# Recognition of a TyrR/PhhR-Family DNA-Binding Domain by an Antibody Fv

## The Tyrosine Beside the C-Terminal Tail

The most distinctive feature of this site was a tyrosine near the C-terminal end of the target, with an aspartate immediately before it and a glycine immediately after. It offered an aromatic surface in otherwise charged surroundings. The target was a TyrR/PhhR-family helix-turn-helix DNA-binding protein from Gammaproteobacteria, and the chain studied may have been only one domain of it.

Target sequence: FFIPPQPQSVGGGSTTLNIDGSLDEIMRDYESQVLERLYQSFPSSRKLAKRLNVSHTSIANKLRDYGIRKN

The tyrosine is Y66, flanked by D65 and G67, with R69 close behind. The rest of the site comprised the loop around N18 to D20 and a helix carrying D29, Y30, Q33, E36 and R37. The binder was an antibody Fv, whose heavy and light chains are called HC and LC here. Its residues always carry the chain label, whereas target residues appear without one. Numbering runs sequentially along each chain and follows no antibody scheme.

Starting antibody, heavy chain then light chain: VH: EVQLQQSGPELVKPGASVKMSCKASGYTFTFDPTHWVKQKPGQGLEWIGFINPLLELIKYNEKFKGKATLTSDKSSSTAYMELSSLTSKDSAVYYCARGQFTSRAMNYWGQGTTLTVSS VL: DVLMTQTPLSLPVSLGDQASISCRSSQSLQYKYGKSRLEWYLQKPGQSPKLLIYKASNRFSGVPDRFSGSGSGTDFTLKISRVEAEDLGVYYCFQNFFHPSTFGGGTKLEIK

Predicted starting complex, target first:
């Protein structure tokens, strides 16, 4: 028995985002990438929190929870 | 149809640099990271880094900082990797791969570019 | 760096056997908001690697259901319920949570 035909995957077309998961998962994955990029420019949780106008504790927790480390 | 077409094989001398390309089609290039992976003959896979054009996010494996430079051209949907100061240890097949936006999983791979640094 | 240790290094099987490949990370890949970012790839001889499993247990599109991934934290397993000839090759686990992202050393699935 061969692999059955699959429903058309959303992960391919130029007009279709390569996205998988619940809304919460998608937004958290996007947030993690944004924070990762900004952490390169603001490389401490205090500097990043100041840049983003949020609490230091919130940013510190997010960096830890997302596995974002210096360098 | 998702495709990543890599540039052809390279034969170069020690000390030179090479810039290889990975042209994407069938998806929105700017939204997804492009990963680069090294495989020396008969050996395992080694992650070099990725570039996400939308976020301007570039991450390197520390082992390859100073060796590899990742860039992209959004207008041509092409990712590039430049390897500098080449030695025989850089002889390998180099793959590019599309990352899934939400997981970054490398769900589609190019065919590989073989780099041979003459000894 | 997170060290990914695969066992066994070589797994000889007969066609139709069940196969099981282990991957252990040196640090927990537990993710507060979801499944561990642990992936499995198969590289057949002369080919580019192909994604089999992402987020520890999600099969990628087109991957047969005889492949299943499980585990969390530091211990992960790929199972193949009935090995077929096209399944032969080298299997790699990959963690995509901490940078640098790292591959395991590979497990060669081969015929006895």
């Amino acid at each position: 028995f061969f692999i059955p035909p699959q429903p058309q995957s959303v992960g391919g077309g130029s007009t279709t985002l390569n996205i998988d998961g619940s809304l919460d998962e998608i937004m958290r994955d996007y947030e993690s990438q944004v924070l990762e990029r900004l952490y390169q420019s603001f490389p401490s949780s205090r500097k990043l929190a100041k840049r983003l106008n949020v609490s230091h504790t919130s940013i510190a927790n997010k960096l830890r929870d997302y596995g974002i480390r210096k360098n | 149809e998702v495709q990543l077409q890599q540039s052809g094989p390279e034969l170069v001398k020690p000390g030179a640099s090479v810039k290889m390309s990975c042209k994407a089609s069938g998806y929105t290039f700017t939204f997804d990271p492009t990963h680069w992976v090294k495989q020396k003959p008969g050996q395992g896979l080694e992650w070099i880094g990725f570039i996400n054009p939308l976020l301007e996010l570039i991450k390197y494996n520390e082992k390859f900082k100073g060796k590899a430079t990742l860039t992209s051209d959004k207008s041509s949907s092409t990712a590039y990797m430049e390897l500098s100061s080449l030695t025989s240890k850089d002889s390998a097949v180099y793959y590019c791969a599309r990352g899934q936006f939400t997981s970054r999983a490398m769900n589609y791979w190019g065919q590989g570019t073989t780099l041979t640094v003459s000894s | 760096d997170v060290l990914m240790t695969q066992t066994p290094l070589s797994l000889p099987v007969s066609l139709g056997d069940q196969a099981s490949i282990s991957c252990r990370s040196s640090q927990s890949l537990q993710y507060k908001y979801g499944k561990s970012r642990l992936e499995w790839y198969l590289q057949k001889p002369g080919q580019s690697p192909k994604l089999l499993i992402y987020k520890a247990s999600n099969r990628f599109s087109g991957v047969p259901d005889r492949f299943s991934g499980s585990g969390s934290g530091t211990d992960f397993t790929l199972k193949i319920s009935r090995v077929e000839a096209e399944d032969l090759g080298v299997y790699y686990c990959f963690q995509n949570f901490f940078h640098p992202s790292t591959f395991g050393g590979g497990t060669k699935l081969e015929i006895k």

All structures and all effects on binding reported here were computed; none was measured. In the starting model, the HC loops covered N18 and the helix, while the LC loops reached D65, Y66 and the tail. Each candidate below was built on the current lead, which at the outset was this starting antibody.

## The N18 Loop, Q33 and the G67 to R69 Tail

The first candidate combined two HC swaps, N52H in CDR-H2 and F101H in CDR-H3. N52 had hydrogen-bonded to Q33. F101 had lain against I19 and Y30, while its backbone bonded to N18 and Q33. The effect of the pair on binding was predicted to be neutral, and the starting antibody remained the current lead. H52 kept only a distant approach to Q33. H101 still covered I19 and Y30 and kept its backbone bond to N18, but not the one to Q33. The antibody also resettled, and several LC contacts with G67 and R69 disappeared. Histidine is itself aromatic, which may be why it could stand in for phenylalanine against Y30.

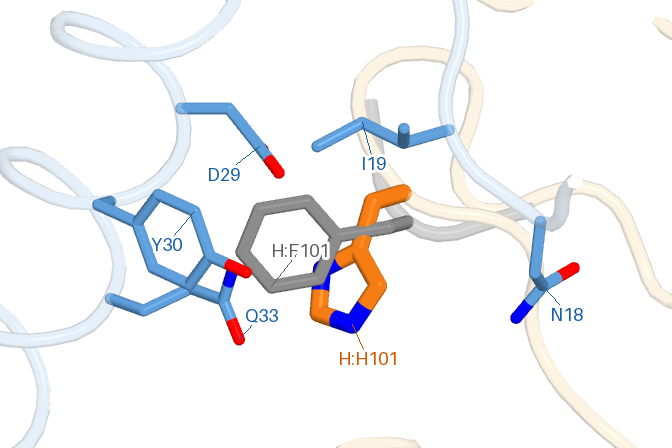
Close-up of HC F101H, with the old side chain gray, the new one orange and the target's N18, I19, D29, Y30 and Q33 blue. In every panel, a dashed line is a polar contact in that particular model; the discussion ignores those that don't recur across predictions.

The next candidate carried LC F98Y in CDR-L3, where F98 had rested against G67 and R69. The likely effect of F98Y, according to the prediction, was that binding became plainly stronger, and the swap was carried forward into a new current lead. Y98 covered the same two residues, and HC T102 gained a hydrogen bond to D20 elsewhere. The contacts explained little of the gain directly. Tyrosine's added polarity, next to the charged R69, was one plausible contribution.

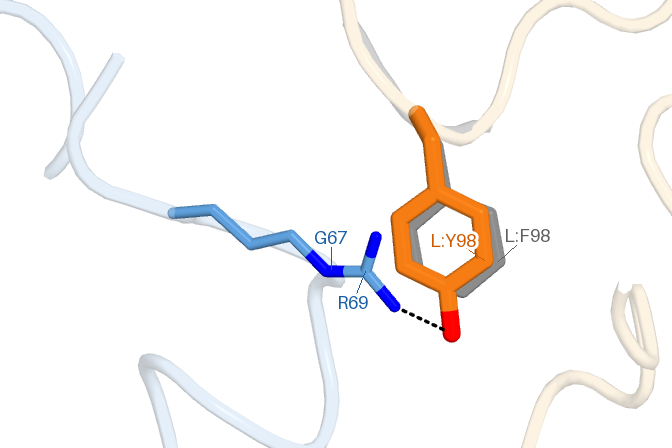
Close-up of LC F98Y with the target's G67 and R69.

Two neighboring CDR-L3 residues then changed together, LC F97L and LC Y98E. F97 had lain against Y66 and G67, and Y98 against G67 and R69. Binding to the target under this pair was predicted to be severely impaired, and neither swap was kept. The model gave no trustworthy placement for either new side chain, so no new contacts could be described. Both swaps removed an aromatic ring from the surface around Y66 and R69, which may have been the common cause, although the two effects could not be separated.

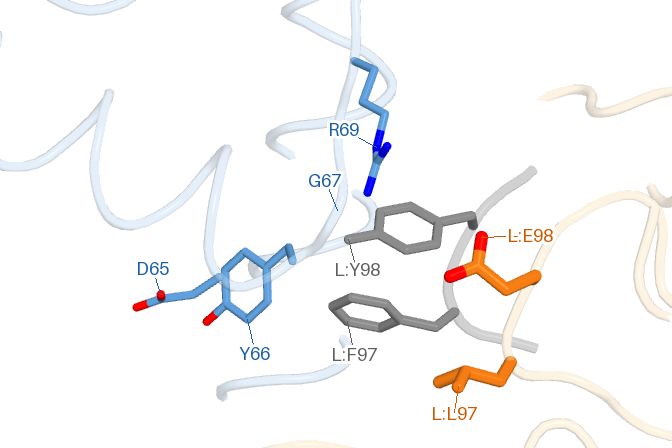
Close-up of LC F97L and LC Y98E with the target's D65, Y66, G67 and R69.

## The Outer Loops and the R69 Corner

The following candidate paired HC G26Y in CDR-H1 with LC A56V in CDR-L2. G26 had only come near T16, and A56 had no lasting contact with the target. After these swaps, the binder was predicted to show a plain gain in affinity over the current lead, and both were carried forward. Yet Y26 merely approached S14, and V56 touched nothing steadily. Elsewhere, HC L55 now lay against Y30, and LC K55 formed a salt bridge with E25. In exchange, HC D32 lost a hydrogen bond to N18, LC H99 lost one to E36, and LC Y31 left Y66. The altered residues' own contacts did not account for the gain, and credit could not be divided between them.

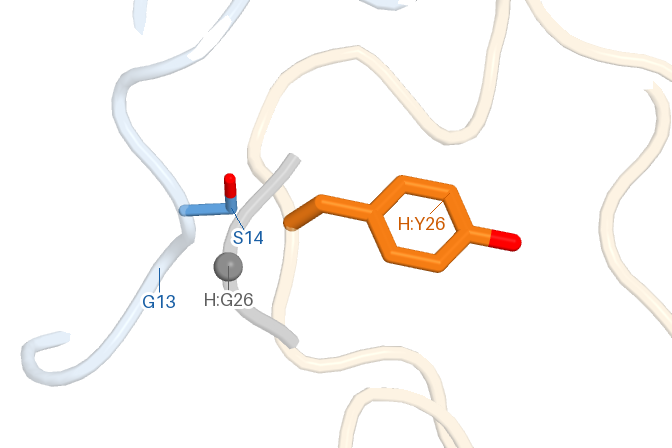
Close-up of HC G26Y, the old binder laid onto the new pose, with the target's G13 and S14.

CDR-H2 was altered next, through HC L55P. L55 had covered Y30 and Q33, while its backbone hydrogen-bonded to R37. With L55P, the modelled binder held the target far less firmly, and leucine was retained in the current lead. No reliable position emerged for P55, so its contacts remained unknown. Proline is smaller than leucine and restricts the backbone, and either property could have disturbed this part of the loop.

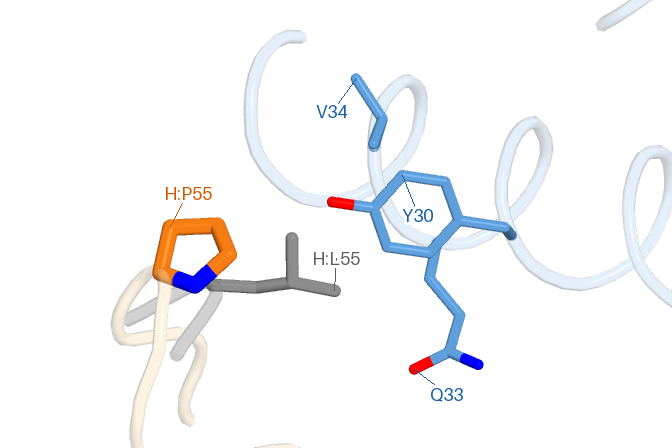
Close-up of HC L55P, the variant laid onto the earlier design's pose, with the target's Y30, Q33 and V34.

At the other edge of the interface, LC Q27E altered a CDR-L1 residue whose neutral side chain had hydrogen-bonded to R69. Set against the current lead, this candidate was predicted to outperform it plainly, and Q27E was carried forward. E27 replaced the hydrogen bond with a salt bridge to the same arginine, and LC H99 regained its hydrogen bond to E36. The likely reason was simple charge pairing, since a negative side chain now faced a positive one.

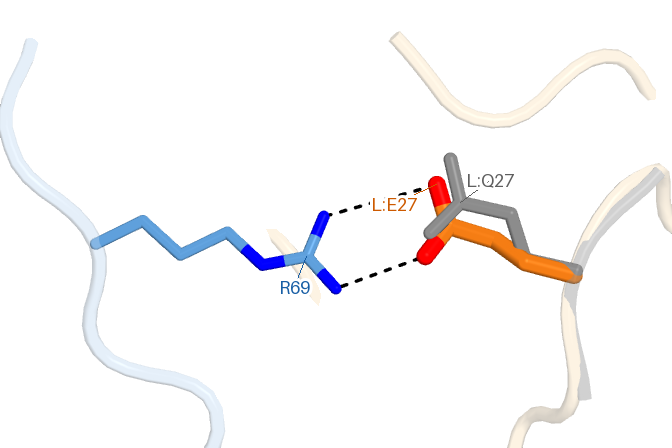
Close-up of LC Q27E with the target's R69.

## The Acidic Residues D29 and D65

Two basic residues of CDR-L1 were then replaced together, through LC K32Y and LC R37K. K32 had lain along D65 and formed a salt bridge with it, and R37 had formed one with D29. The effect of the pair on binding was predicted to be neutral, and the current lead stood unchanged. Y32 touched R28, D65 and Y66 and hydrogen-bonded to R28 and D65, while K37 preserved the salt bridge to D29. The antibody shifted, and HC R104 gave up its own contacts with D29 and S32 but lay against Q33. Tyrosine's aromatic and polar character may have compensated for the lost charge at position 32.

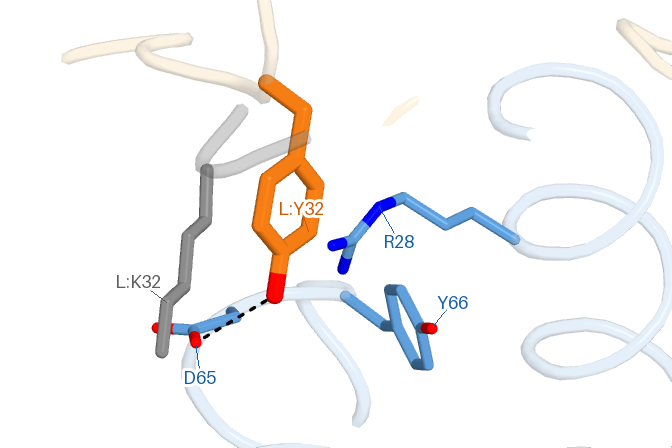
Close-up of LC K32Y, the old binder laid onto the new pose, with the target's R28, D65 and Y66.

The second of those swaps was also modelled alone, as LC R37K, with R37 again starting from its salt bridge to D29. The likely effect of R37K was that binding became neither stronger nor weaker, by the same kind of prediction, and arginine stayed in the current lead. K37 kept the salt bridge. Around it, HC R104 exchanged its salt bridge with D29 for one with E36, and HC N52 lost its hydrogen bond to Q33. Lysine and arginine are both positively charged, which probably explains why D29 accepted either.

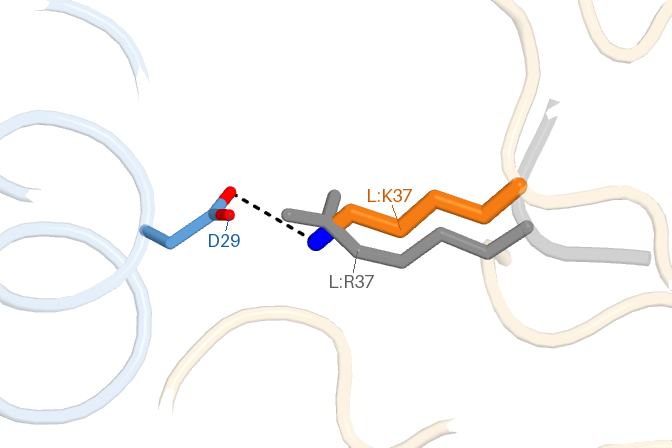
Close-up of LC R37K with the target's D29.

## The Helix Face at Y30 and the Tail at R69

Two HC positions met again in the next candidate, which carried Y26G and L55F. Y26 had no steady contact with the target, whereas L55 lay against Y30 and Q33 and its backbone hydrogen-bonded to R37. Binding to the target under this pair was predicted to be plainly improved, and both swaps entered the current lead, returning position 26 to its original glycine. G26 came only loosely near T16. F55 covered Y30, Q33 and now V34, without the earlier backbone bond to R37. The larger aromatic side chain probably suited Y30 and V34, but the gain belonged to the pair.

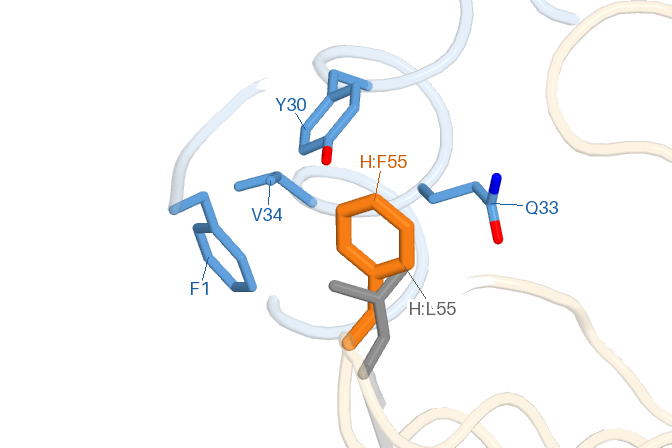
Close-up of HC L55F with the target's F1, Y30, Q33 and V34.

Glutamate then appeared in both chains, through HC Y27E in CDR-H1 and LC Y98E in CDR-L3. Y27 had only approached T16, while Y98 lay against G67 and R69 and hydrogen-bonded to R69. After these swaps, the binder was predicted to show a large loss in affinity relative to the current lead, and neither was kept. E27 hovered near L17. E98 formed a salt bridge with R69 but left G67, and the antibody shifted, losing the salt bridge between LC K55 and E25. The new charge pair evidently did not compensate in the model, perhaps because the aromatic ring was gone, though the effect of Y27E was not isolated.

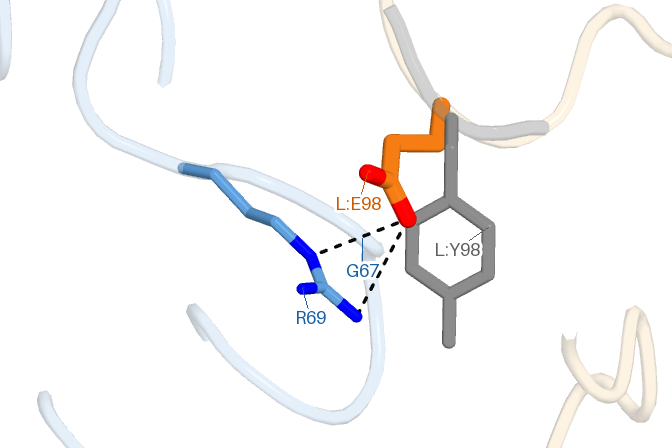
Close-up of LC Y98E with the target's G67 and R69.

## D20, the Y30 Surface and Q33

LC Y54M altered a framework residue. Y54 had hydrogen-bonded to D20 in the starting model, but in the current lead it only came near that aspartate. With Y54M, the binder was predicted to hold the target just as firmly, and the current lead kept its tyrosine. M54 made no lasting contact, and LC Y31 no longer lay against Y66. Since Y54 had contributed little contact by this stage, its replacement probably had little to remove.

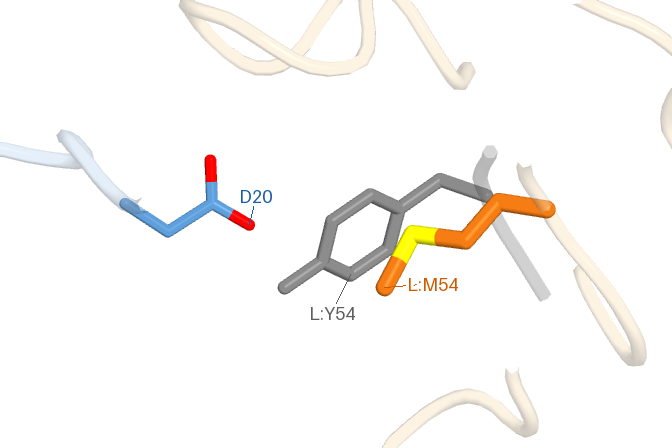
Close-up of LC Y54M with the target's D20.

In CDR-H3, HC F101Y changed a residue that lay against I19 and Y30. Set against the current lead, this candidate was predicted to match it, and phenylalanine was retained. Y101 reached further, touching I26 and D29 as well, and its side chain hydrogen-bonded to the backbone of I26 and Y30. LC Y31, however, lost its contact with Y66. The aromatic ring common to both residues probably preserved the essential contact, and the added polar bonds brought no predicted net benefit.

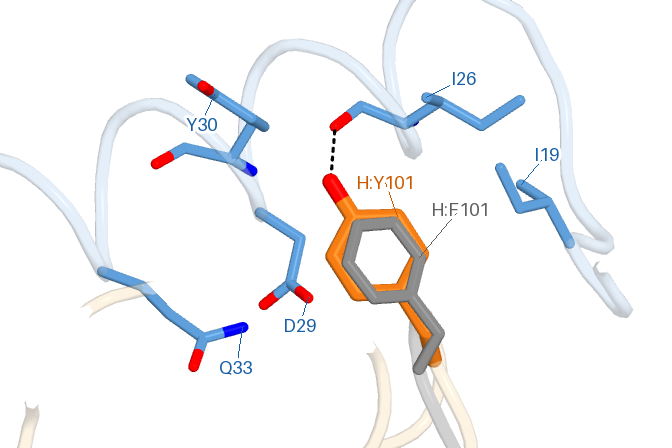
Close-up of HC F101Y, the old binder laid onto the new pose, with the target's I19, I26, D29, Y30 and Q33.

HC N52W returned to the CDR-H2 asparagine that hydrogen-bonded to Q33. The effect of N52W on binding was predicted to be plainly detrimental, and asparagine stayed. W52 lay against Q33 instead of hydrogen-bonding to it, while HC T102 gained a hydrogen bond to D20. The lost bond alone was a doubtful explanation, because N52H had also lost it, alongside F101H, without a predicted penalty. Tryptophan's greater bulk may have mattered, but the contacts did not settle the question.

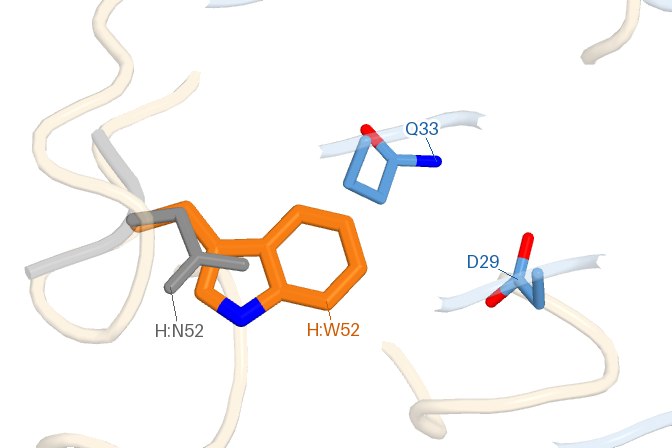
Close-up of HC N52W with the target's D29 and Q33.

## The R28, D65 and Y66 Cluster

LC Y33, in CDR-L1, lay against R28, D65 and Y66 and hydrogen-bonded to D65. The first swap made there was Y33F. Its likely effect, again as predicted, was that binding became neither stronger nor weaker, and the current lead kept tyrosine. F33 covered the same three residues without the hydrogen bond, although LC Y31 lost its contact with Y66. The shared aromatic ring was probably worth more than the polar group that distinguished the two.

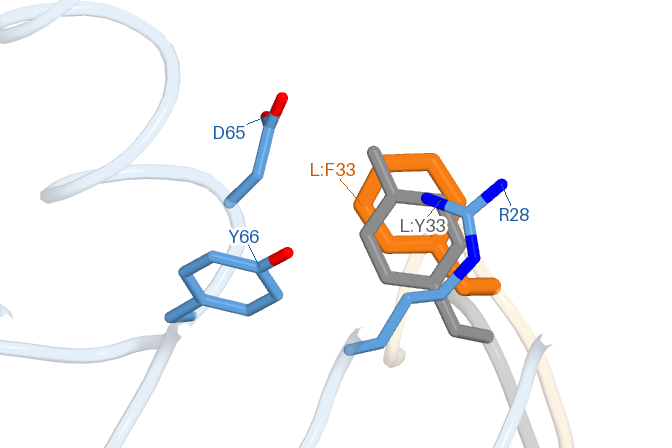
Close-up of LC Y33F with the target's R28, D65 and Y66.

LC Y33R put a positive charge in place of the same tyrosine, near the negative D65 but also the positive R28. Binding to the target under Y33R was predicted to be severely impaired, and the swap was not kept. R33 made no steady contact at all. LC K32 lost its salt bridge with D65, LC Y31 left Y66, and LC F97 moved against D65. The loss of the aromatic ring was the likeliest reason, and repulsion from R28 may have added to it.

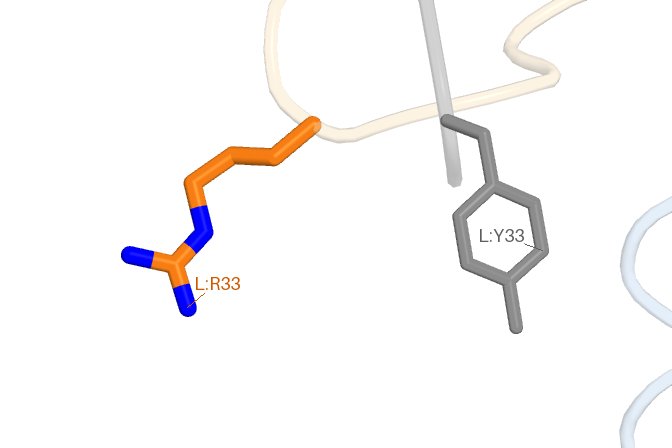
Close-up of LC Y33R, the old binder laid onto the new pose, with no target residue close enough to be drawn.

LC Y33G removed the side chain altogether, and with it all that Y33 had placed against R28, D65 and Y66. After Y33G, the binder was predicted to show a large loss in affinity relative to the current lead, which again kept tyrosine. G33 offered only a backbone hydrogen bond to R28. The salt bridge between LC K32 and D65 was lost too, while HC T102 gained a hydrogen bond to D20. Without a side chain, glycine could not replace the missing aromatic surface.

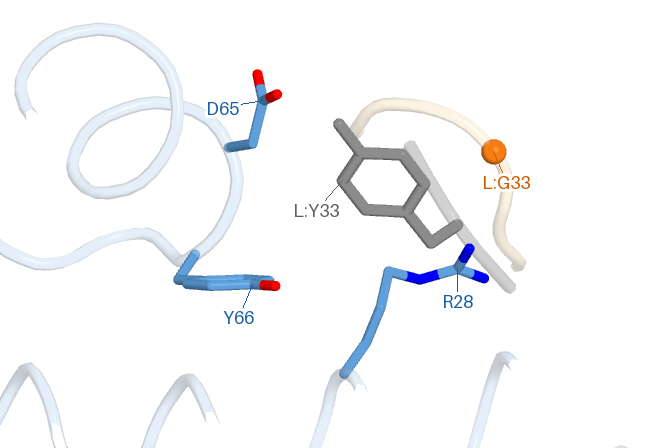
Close-up of LC Y33G with the target's R28, D65 and Y66.

LC Y33K tested a slimmer positive side chain in place of the same tyrosine and its contacts. With Y33K, the modelled binder held the target far less firmly, and the swap was not carried forward. K33 had no steady contact, LC K32 lost its salt bridge with D65, LC Y31 left Y66, and LC F97 moved against D65, as with arginine. Positive charge near D65 evidently did not replace an aromatic ring in these predictions.

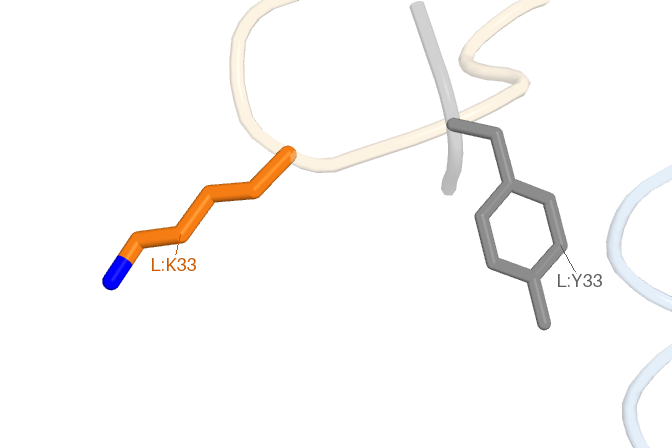
Close-up of LC Y33K, the old binder laid onto the new pose, with no target residue close enough to be drawn.

## The Helix Face at E36 and R37

The last position examined was HC L57 in CDR-H2, which lay against E36 and R37, and the swap was L57T. Set against the current lead, this candidate was predicted to underperform it by a wide margin, and leucine stayed. T57 came only loosely near R37 and Q40. Threonine is smaller and more polar than leucine, so it probably could not cover the nonpolar parts of those long side chains.

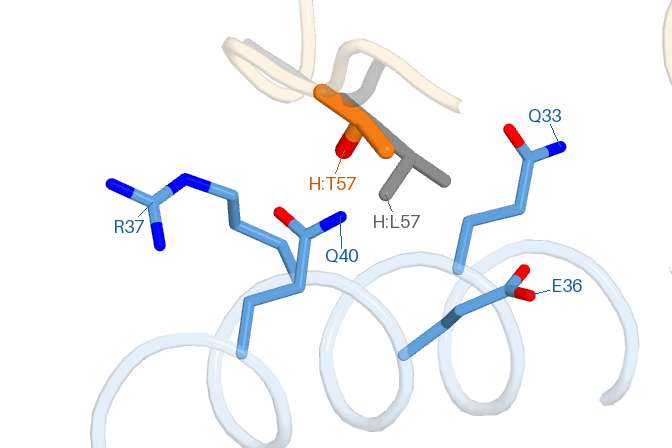
Close-up of HC L57T with the target's Q33, E36, R37 and Q40.

## The Final Complex

The best design overall was therefore the lead that had carried HC L55F, LC Q27E, LC A56V and LC F98Y since position 26 of the heavy chain reverted to glycine. It was predicted to bind far better than the starting antibody.

Final antibody, heavy chain then light chain: VH: EVQLQQSGPELVKPGASVKMSCKASGYTFTFDPTHWVKQKPGQGLEWIGFINPLFELIKYNEKFKGKATLTSDKSSSTAYMELSSLTSKDSAVYYCARGQFTSRAMNYWGQGTTLTVSS VL: DVLMTQTPLSLPVSLGDQASISCRSSESLQYKYGKSRLEWYLQKPGQSPKLLIYKVSNRFSGVPDRFSGSGSGTDFTLKISRVEAEDLGVYYCFQNFYHPSTFGGGTKLEIK

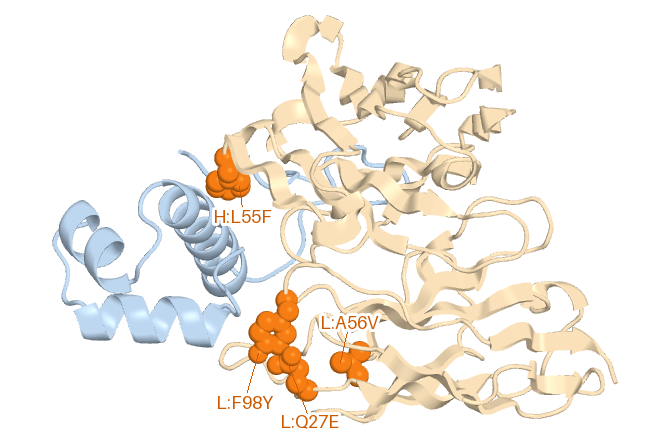
The whole final complex, with the target pale blue, the binder pale orange and the side chains that differ from the start shown as orange spheres.

## What This Target Wants from a Binder

The predictions favored aromatic side chains around Y66 and the tail. At LC 33, tyrosine and phenylalanine were equivalent, while arginine, lysine and glycine each brought a large predicted loss. At LC 98, tyrosine was preferred to phenylalanine. Glutamate there featured in two large predicted losses, each time with a second swap, so it is best avoided but not proven to be the cause.

Charge pairing helped where it matched the target and did not displace an aromatic contact. The predictions favored glutamate over glutamine at LC 27, opposite R69, and a positive side chain at LC 37, opposite D29, where lysine served as well as arginine. LC K32 paired with D65, although tyrosine was tolerated there alongside R37K.

Against the helix, the predictions favored leucine over threonine at HC 57, beside E36 and R37. At HC 55 they favored a bulky nonpolar side chain facing Y30 and Q33. Phenylalanine looked better than leucine but arrived together with Y26G, and proline should be avoided. HC 101 called for an aromatic residue against I19 and Y30: phenylalanine and tyrosine were equivalent, and histidine was tolerated alongside N52H. At HC 52, asparagine was preferred to tryptophan.

The predictions left other positions open. LC 54 accepted methionine without penalty, and the benefit that came with LC A56V, first seen alongside HC G26Y, remained unexplained by any direct contact.